# Side-chain edits in a nanobody against a DUF86 protein

The target was a DUF86 domain-containing protein from Cyanophyceae: MPSRDWRLRLQDILESISEIEQRTKAMTFEEFAKNQTNIKAVLYDFIIIGEATRNVPKEIQSRYPLIPWRLMAGMRNVATHEYFQVNLSRAC

The starting nanobody, numbered sequentially like the target: EVQLVESGGGLVQPGRSLTLSCAASGFTDSIAIMGWYRQAPGKQRELVAAIFKSIAFYADSVKGRFTISRDNAKNSIYLQMNSLRPEDTALYYCAAVDLRLLRNYWGQGTQVTVSS

In silico complex, binder last:
């Protein structure tokens, strides 16, 4: 029976990216950076994205090369160093 | 059916800029990642930049020089390429992944040549 777990993991990734976009699109970088709740929420989403990406099989990752699997897999490491370089110019 | 049409390629001198455009049709109600890949002669196709909603991702080789953007009203994405180098010479493909259907779409490519 083929597992459906990787589709759930992809949905987790998409939801977390959507939450980041929603939280950041309504404010400037200066407004975002002043609120620790915003920073913590985005760091949490980065951890989810990183962990979910590690649970997507490599064979599935190779089927969707436009998806930045390597970058997403590294997001947990960025979050755990308490340093998050969200390049808001890249996001906007 | 999704169709991707690239434009804006050409021959430019090193240090100059180009803007690539990709017009998408057939995207309705679907969540999609869109972006740009490039392939130089004899090389594997490589990701240049991708965008989901307003969140952008870049290959390290182009960070700080290239900017991807998306205009949802026109169903288009753009790649602003600044400070072009000869190693940026490649066929540039617009691409999309429909995340509901899990389908890949590719454009035909537009050639960018950076040469003196």
């Amino acid at each position: 029976m083929p597992s459906r777990d990787w589709r759930l993991r992809l949905q987790d990734i998409l939801e977390s990216i959507s939450e980041i976009e929603q939280r950041t699109k309504a404010m400037t970088f200066e407004e975002f950076a002043k609120n620790q709740t915003n920073i913590k929420a985005v760091l949490y989403d980065f951890i989810i994205i990183g962990e979910a990406t590690r649970n997507v099989p490599k064979e599935i990752q190779s089927r969707y090369p436009l998806i930045p699997w390597r970058l997403m897999a590294g997001m947990r490491n960025v979050a755990t160093h308490e340093y998050f370089q969200v390049n808001l110019s890249r996001a906007c | 059916e999704v169709q991707l049409v690239e434009s804006g390629g050409g021959l430019v001198q090193p240090g100059r800029s180009l803007t690539l455009s990709c017009a998408a049709s057939g995207f309705t109600d679907s969540i999609a990642i869109m972006g740009w890949y490039r392939q130089a002669p004899g090389k594997q196709r490589e990701l240049v930049a991708a965008i989901f909603k307003s969140i952008a991702f870049y290959a390290d080789s182009v960070k700080g020089r290239f900017t991807i953007s998306r205009d949802n009203a026109k169903n288009s994405i753009y790649l602003q390429m600044n400070s072009l180098r000869p190693e940026d010479t490649a066929l540039y493909y617009c691409a999309a992944v429909d995340l509901r259907l899990l389908r890949n779409y590719w454009g035909q490519g537009t050639q960018v040549t950076v040469s003196s």

All structures and outcomes here were computed from models of the binding interface, not measured.

Step 1. The binding prediction for I33L was no change. In the binder's CDR1, I33 lay against target L66 and I67, and leucine reached the same pair. The two side chains are nonpolar and equal in size, and this target loop apparently made little distinction between them. The starting design was retained.

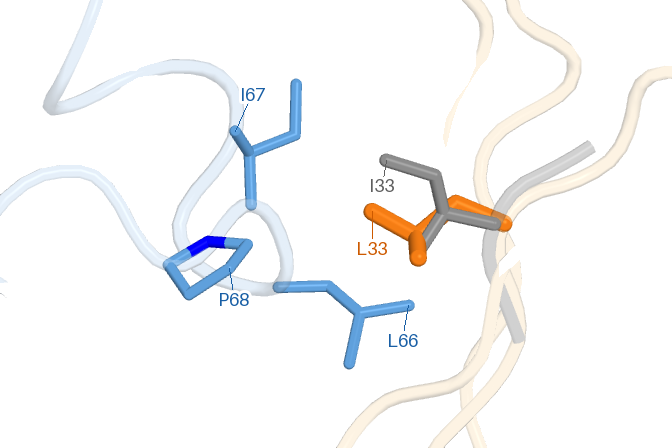
I33L beside target L66, I67 and P68, with the old side chain gray, the new one orange and target residues blue. The close-ups each come from a single predicted structure, whose polar contacts are dashed; the description keeps to bonds found in a majority of the models.

Step 2. Under F52T, interaction with the target was predicted to be essentially unaffected. Both side chains at this CDR2 position touched target I17. Threonine added a hydrogen bond to target E21, and binder K53 gained a backbone hydrogen bond with that residue too. These polar contacts may have offset the loss of the ring. The edit was not kept.

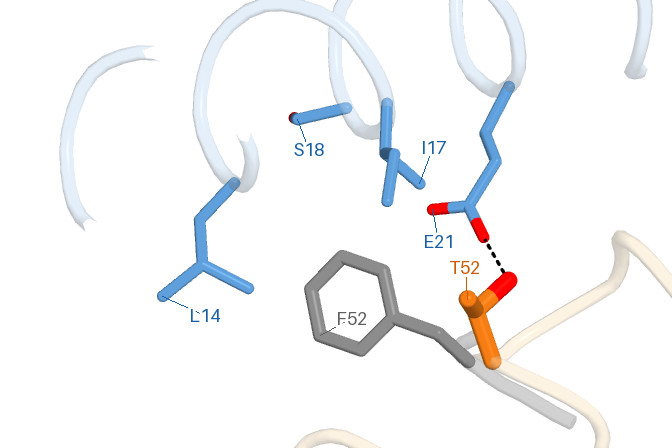
F52T with target L14, I17, S18 and E21.

Step 3. The computed outcome of A56D + L102F + N104I was a large loss of binding. In CDR3, L102 had nestled among target W6, R7, L10 and Y64, while N104 had hydrogen-bonded to the backbone of target R63. A56, in CDR2, had no steady contact. The variant could not be placed reliably on the target. Isoleucine cannot supply asparagine's hydrogen bond, but any of the edits could have contributed.

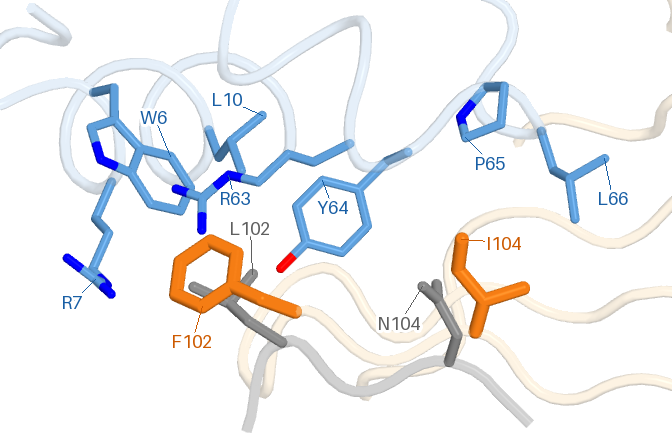
L102F + N104I near target W6, R7, L10, R63 and Y64.

Step 4. Against the best design so far, the predicted binding of G35K + A50L + K53E was judged far worse. Binder G35 and A50 had sat beside target L66, and binder K53 against target S18 and E21. No dependable model of the complex emerged. Crowding around L66 and repulsion between the new glutamate and E21 were both plausible causes.

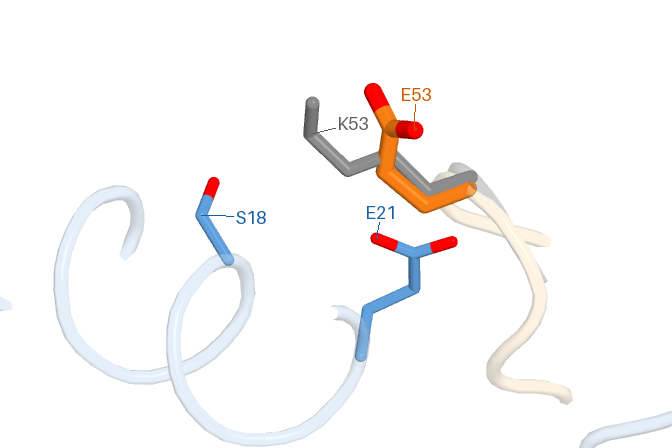
K53E laid onto the earlier design's pose, beside target S18 and E21.

Step 5. Computationally, the binder carrying S54R + F57V + R103L bound comparably to the best design so far. In CDR2, R54 gave up serine's hydrogen bond to target E21 and leaned on target K25, while V57 kept target P68 and added L71. In CDR3, either residue at 103 only grazed target Y64. Small gains and losses may have cancelled, and the edits were dropped.

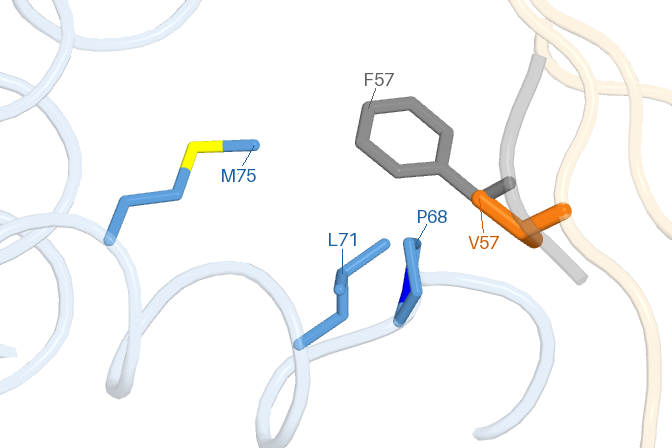
F57V with target P68, L71 and M75.

Step 6. I33V + A50F + I55Y appeared to impair predicted binding. Binder I33 and A50 had both met target L66, and binder I55 had rested on target E21. The variant's placement was too uncertain to read new contacts. A phenyl ring may not have fitted where alanine had sufficed, although the smaller valine or bulkier tyrosine could also have been responsible.

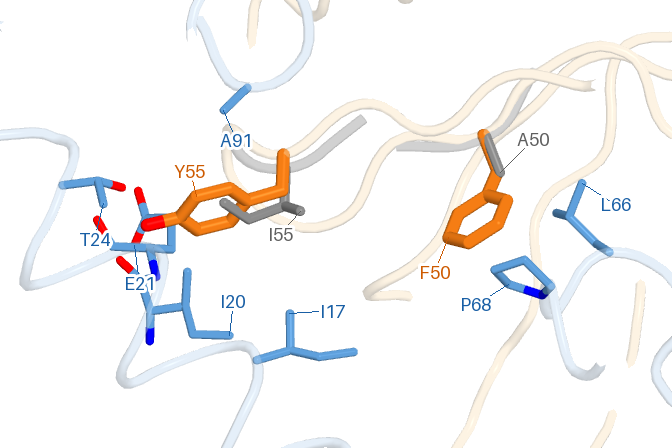
A50F + I55Y laid onto the earlier design's pose, near target I17, E21, L66 and P68.

Step 7. The binding prediction for I33M + G35K was a large loss. Of these CDR1 residues, I33 had contacted target L66 and I67, and G35 had just brushed L66. As in step 4, a variant containing K35 found no convincing position on the target. This suggested that a long, charged side chain was poorly accommodated there, though neither step tested it alone.

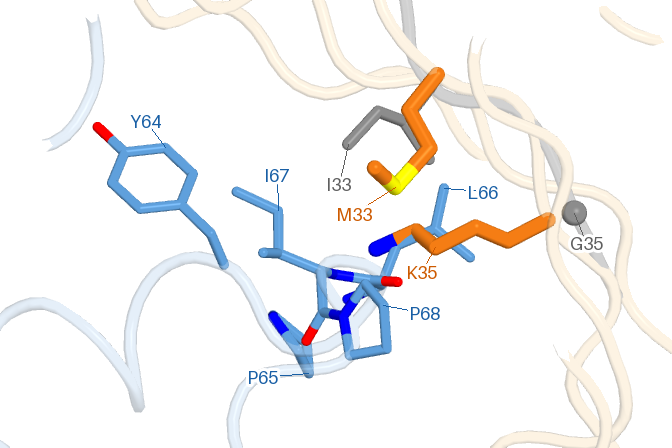
I33M + G35K laid onto the earlier design's pose, along target Y64 to P68.

Step 8. Under A96W + L102E, interaction with the target was predicted to be favoured. In CDR3, E102 stayed against target W6 and gave up leucine's contacts with L10 and Y64, but formed a salt bridge with R7. Binder residue 96 scarcely reached target L66 before or after. Elsewhere, binder A50 gained target P68, and binder F57 gained target M72. The charge pair seemed the likelier explanation, though the edits were not separated. Both were carried forward.

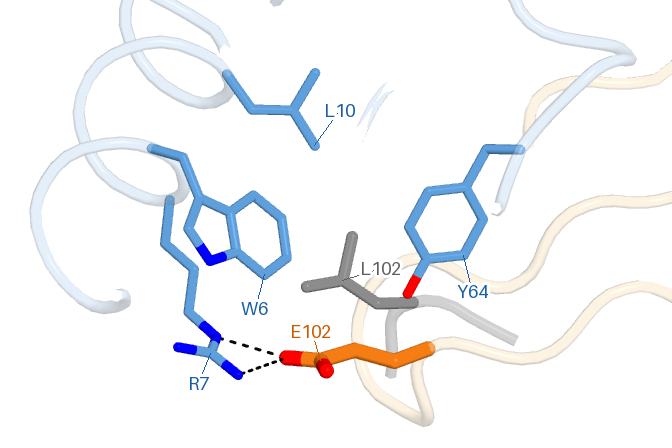
L102E among target W6, R7, L10 and Y64.

Step 9. The computed outcome of I33F was a large improvement in binding. In the best design so far, binder I33 touched only target I67. Phenylalanine kept that contact and extended to P68 in the same loop and L14 on a target helix. The larger ring probably filled a nonpolar space between helix and loop that isoleucine and leucine could not span. F33 was carried forward.

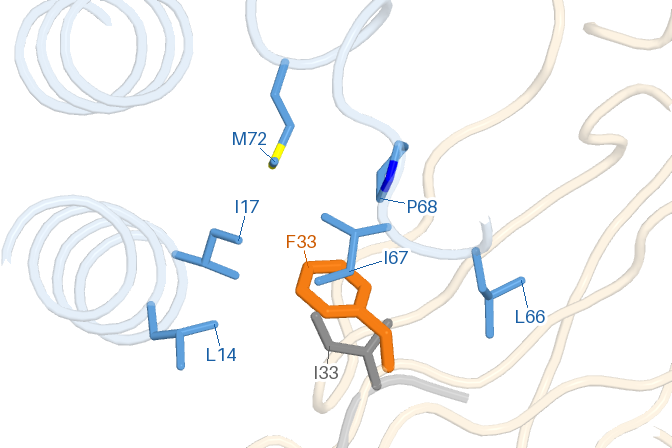
I33F with target L14, I17, L66, I67 and P68.

Step 10. Set against the best design so far, K53R + I55T was judged worse in predicted binding. In CDR2, R53 preserved lysine's hydrogen bond to target S18 and formed a salt bridge with E21. T55 still touched target I17 but lost isoleucine's contact with E21. The new charge pair did not secure a gain, perhaps because threonine covered less of the helix.

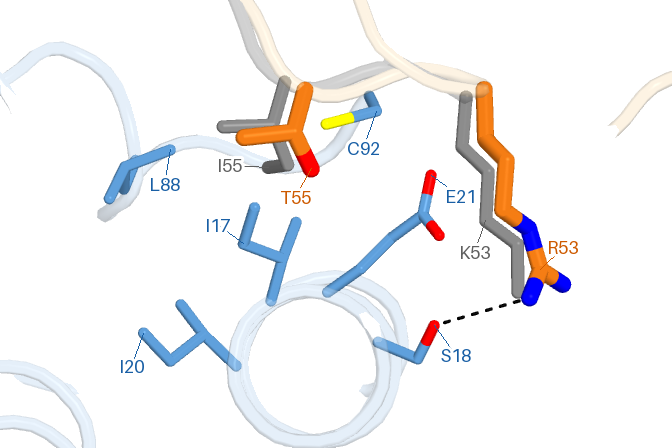
K53R + I55T beside target I17, S18, I20 and E21.

Step 11. Computationally, the binder carrying F52I bound less well than the best design so far. Binder F52 had spanned target L14 and I17, whereas isoleucine met I17 and P68. Other contacts shifted too: binder Y37 gained a hydrogen bond to the backbone of target L66, but binder I55 and F57 lost target E21 and I17, respectively. A flat ring seemed to seat CDR2 on the helix better than isoleucine did.

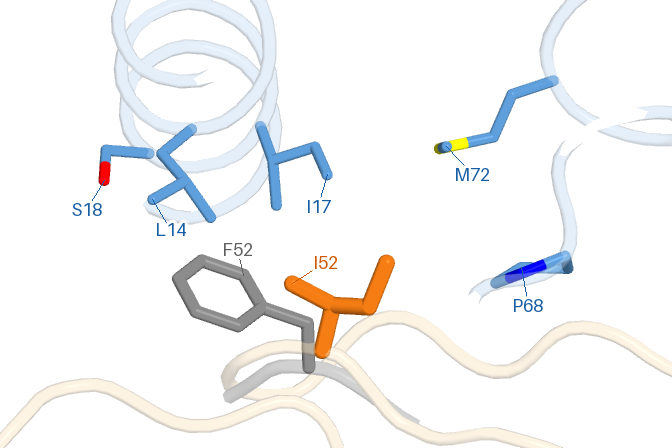
F52I with target L14, I17 and P68.

Step 12. A95V + N104V appeared to weaken modelled binding. In CDR3, V95 contacted target L66 as alanine had, and binder A50 also gained that contact. V104 remained against target Y64 but could not make asparagine's hydrogen bond to the backbone of R63. That missing bond was the most visible cost, although extra bulk at binder position 95 could not be excluded.

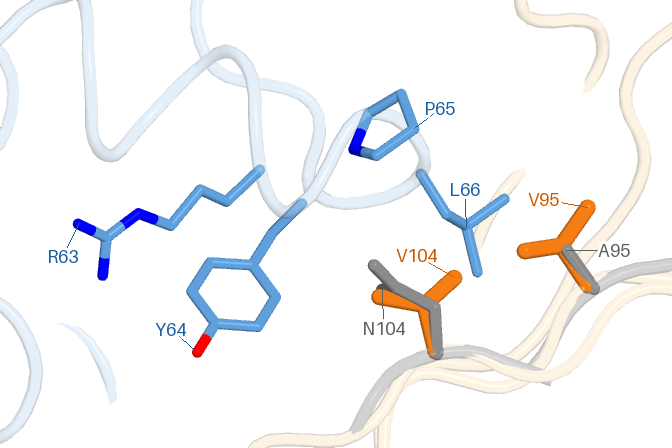
A95V + N104V along target R63, Y64, P65 and L66.

Step 13. The binding prediction for K53R + N104L was a large loss. Binder K53 had hydrogen-bonded to target S18, and binder N104 to the backbone of target R63. The variant yielded no trustworthy arrangement. Arginine had kept the first bond in step 10, whereas leucine's side chain could not keep the second, which cast suspicion on N104L without clearing K53R.

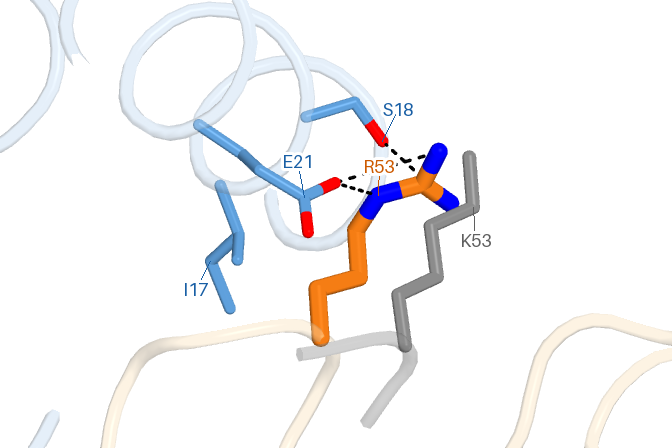
K53R near target I17, S18 and E21.

Step 14. Under F57M + L99Y, interaction with the target was predicted to be strongly disfavoured. Binder F57 had covered a hydrophobic patch of target I17, P68, L71, M72 and M75, of which methionine retained only P68 and M75. In CDR3, Y99 kept target L14 and added L10. Reduced coverage offered one explanation, but V57 had been tolerated in the different setting of step 5, so the tyrosine might also have mattered.

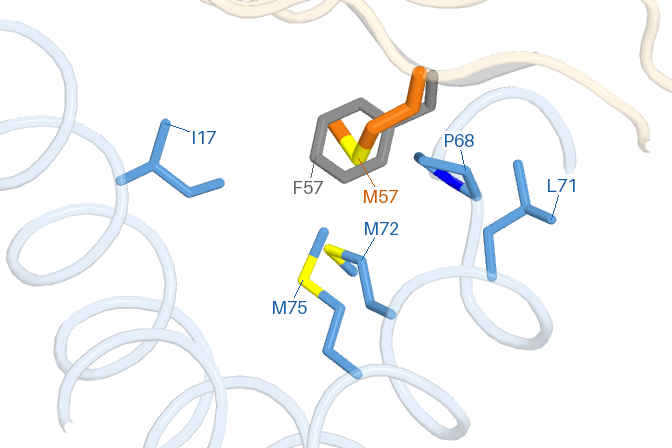
F57M with target I17, P68, L71, M72 and M75.

Step 15. The computed outcome of F52Y + Y58I + W96A was an improvement in binding. Binder Y52 kept an aromatic ring on target L14 and I17, while binder residues 58 and 96 still only skimmed target L71 and L66, respectively. Binder F33 gained target L66, but the contacts did not reveal which edit helped. The return to alanine suggested that W96 had been dispensable. All three edits were carried forward.

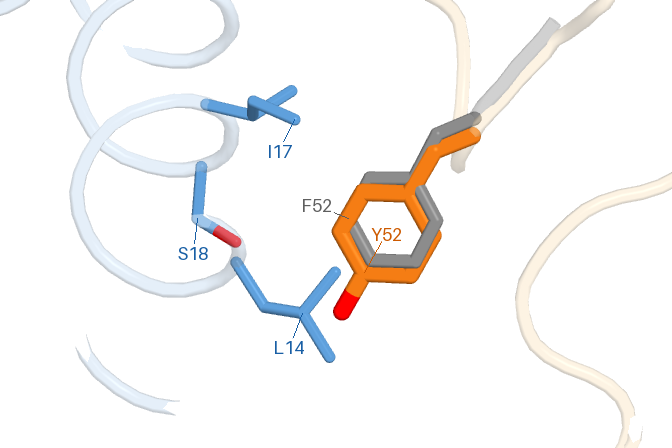
F52Y beside target L14, I17 and S18.

Step 16. Compared with the best design so far, the predicted binding of F33I + E102L was judged worse. Both edits restored starting residues. Binder I33 lost target L14 and P68, and binder L102 traded salt bridges with target R7 and R63 for packing against W6, R7 and Y64 and a backbone hydrogen bond. Binder L99 also lost target Y64 and I67. The result agreed with steps 8 and 9 without apportioning the cost.

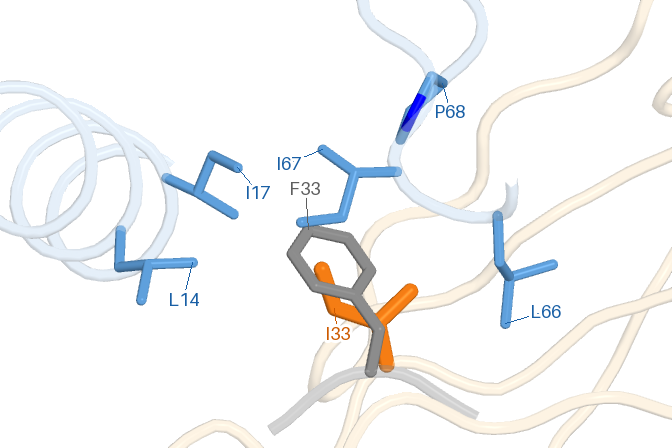
F33I with target L14, L66, I67 and P68.

Step 17. Computationally, the binder carrying F33I + R100K + L101Y bound far less well than the best design so far. Binder I33 again reached only target L66 and I67, while binder A50 lost target P68 and binder L99 lost target I67. CDR3 residues 100 and 101 made no lasting contact in either form. Removing the ring was the likeliest cause, though the contacts did not explain why the loss exceeded that of step 16.

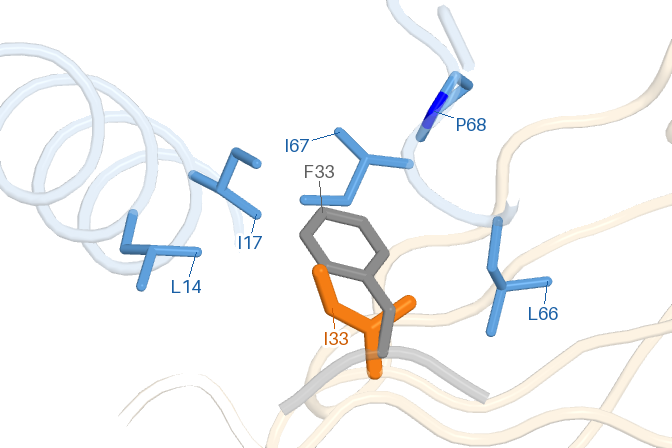
F33I amid target L14, I17, L66, I67 and P68.

Step 18. G35D appeared to impair predicted binding severely. Binder G35 had only just reached target L66, and with aspartate the complex could not be modelled with confidence. Here a single edit accounted for the loss. Since both lysine variants had also fared badly, lack of room or the burial of a charge seemed a better explanation than the sign of that charge.

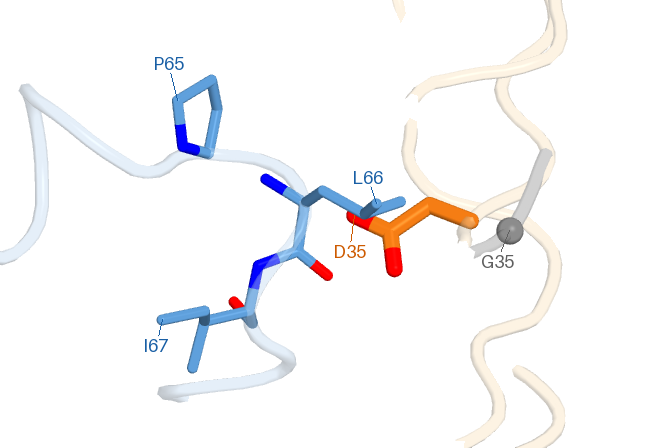
G35D laid onto the earlier design's pose, beside target P65, L66 and I67.

The best design overall came from step 15. It differed from the start by I33F + F52Y + Y58I + L102E, had a confidently modelled interface, and was predicted to bind far better.

Its sequence was: EVQLVESGGGLVQPGRSLTLSCAASGFTDSIAFMGWYRQAPGKQRELVAAIYKSIAFIADSVKGRFTISRDNAKNSIYLQMNSLRPEDTALYYCAAVDLRLERNYWGQGTQVTVSS

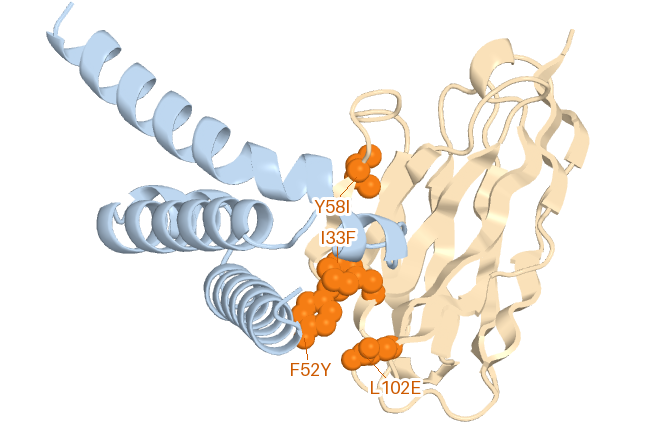
The whole final complex, with the target pale blue, the binder pale orange and the side chains of I33F + F52Y + Y58I + L102E as orange spheres.

Taken together, the predictions favoured a binder that covered the nonpolar surface formed by the target's Y64 to P68 loop and its helical residues L14, I17 and M72. The clearest preference was for phenylalanine at binder position 33, bridging loop and helix. Beside it, the best design had an aromatic ring at 52, although threonine had been tolerated earlier, and hydrophobic side chains at 55, 57, 97 and 99.

Around this core, the models favoured matched polar partners: a glutamate at binder position 102 for target R7 and R63, binder K53 and S54 for target S18 and E21, and binder Y37 and N104 for the backbone of target P65 and R63. They argued against replacing binder G35 with a charged residue, or the rings at 33 and 52 with isoleucine. Less certainly, because these edits always came with others, they also disfavoured bulk at binder position 50, replacement of K53, and nonpolar side chains at 104.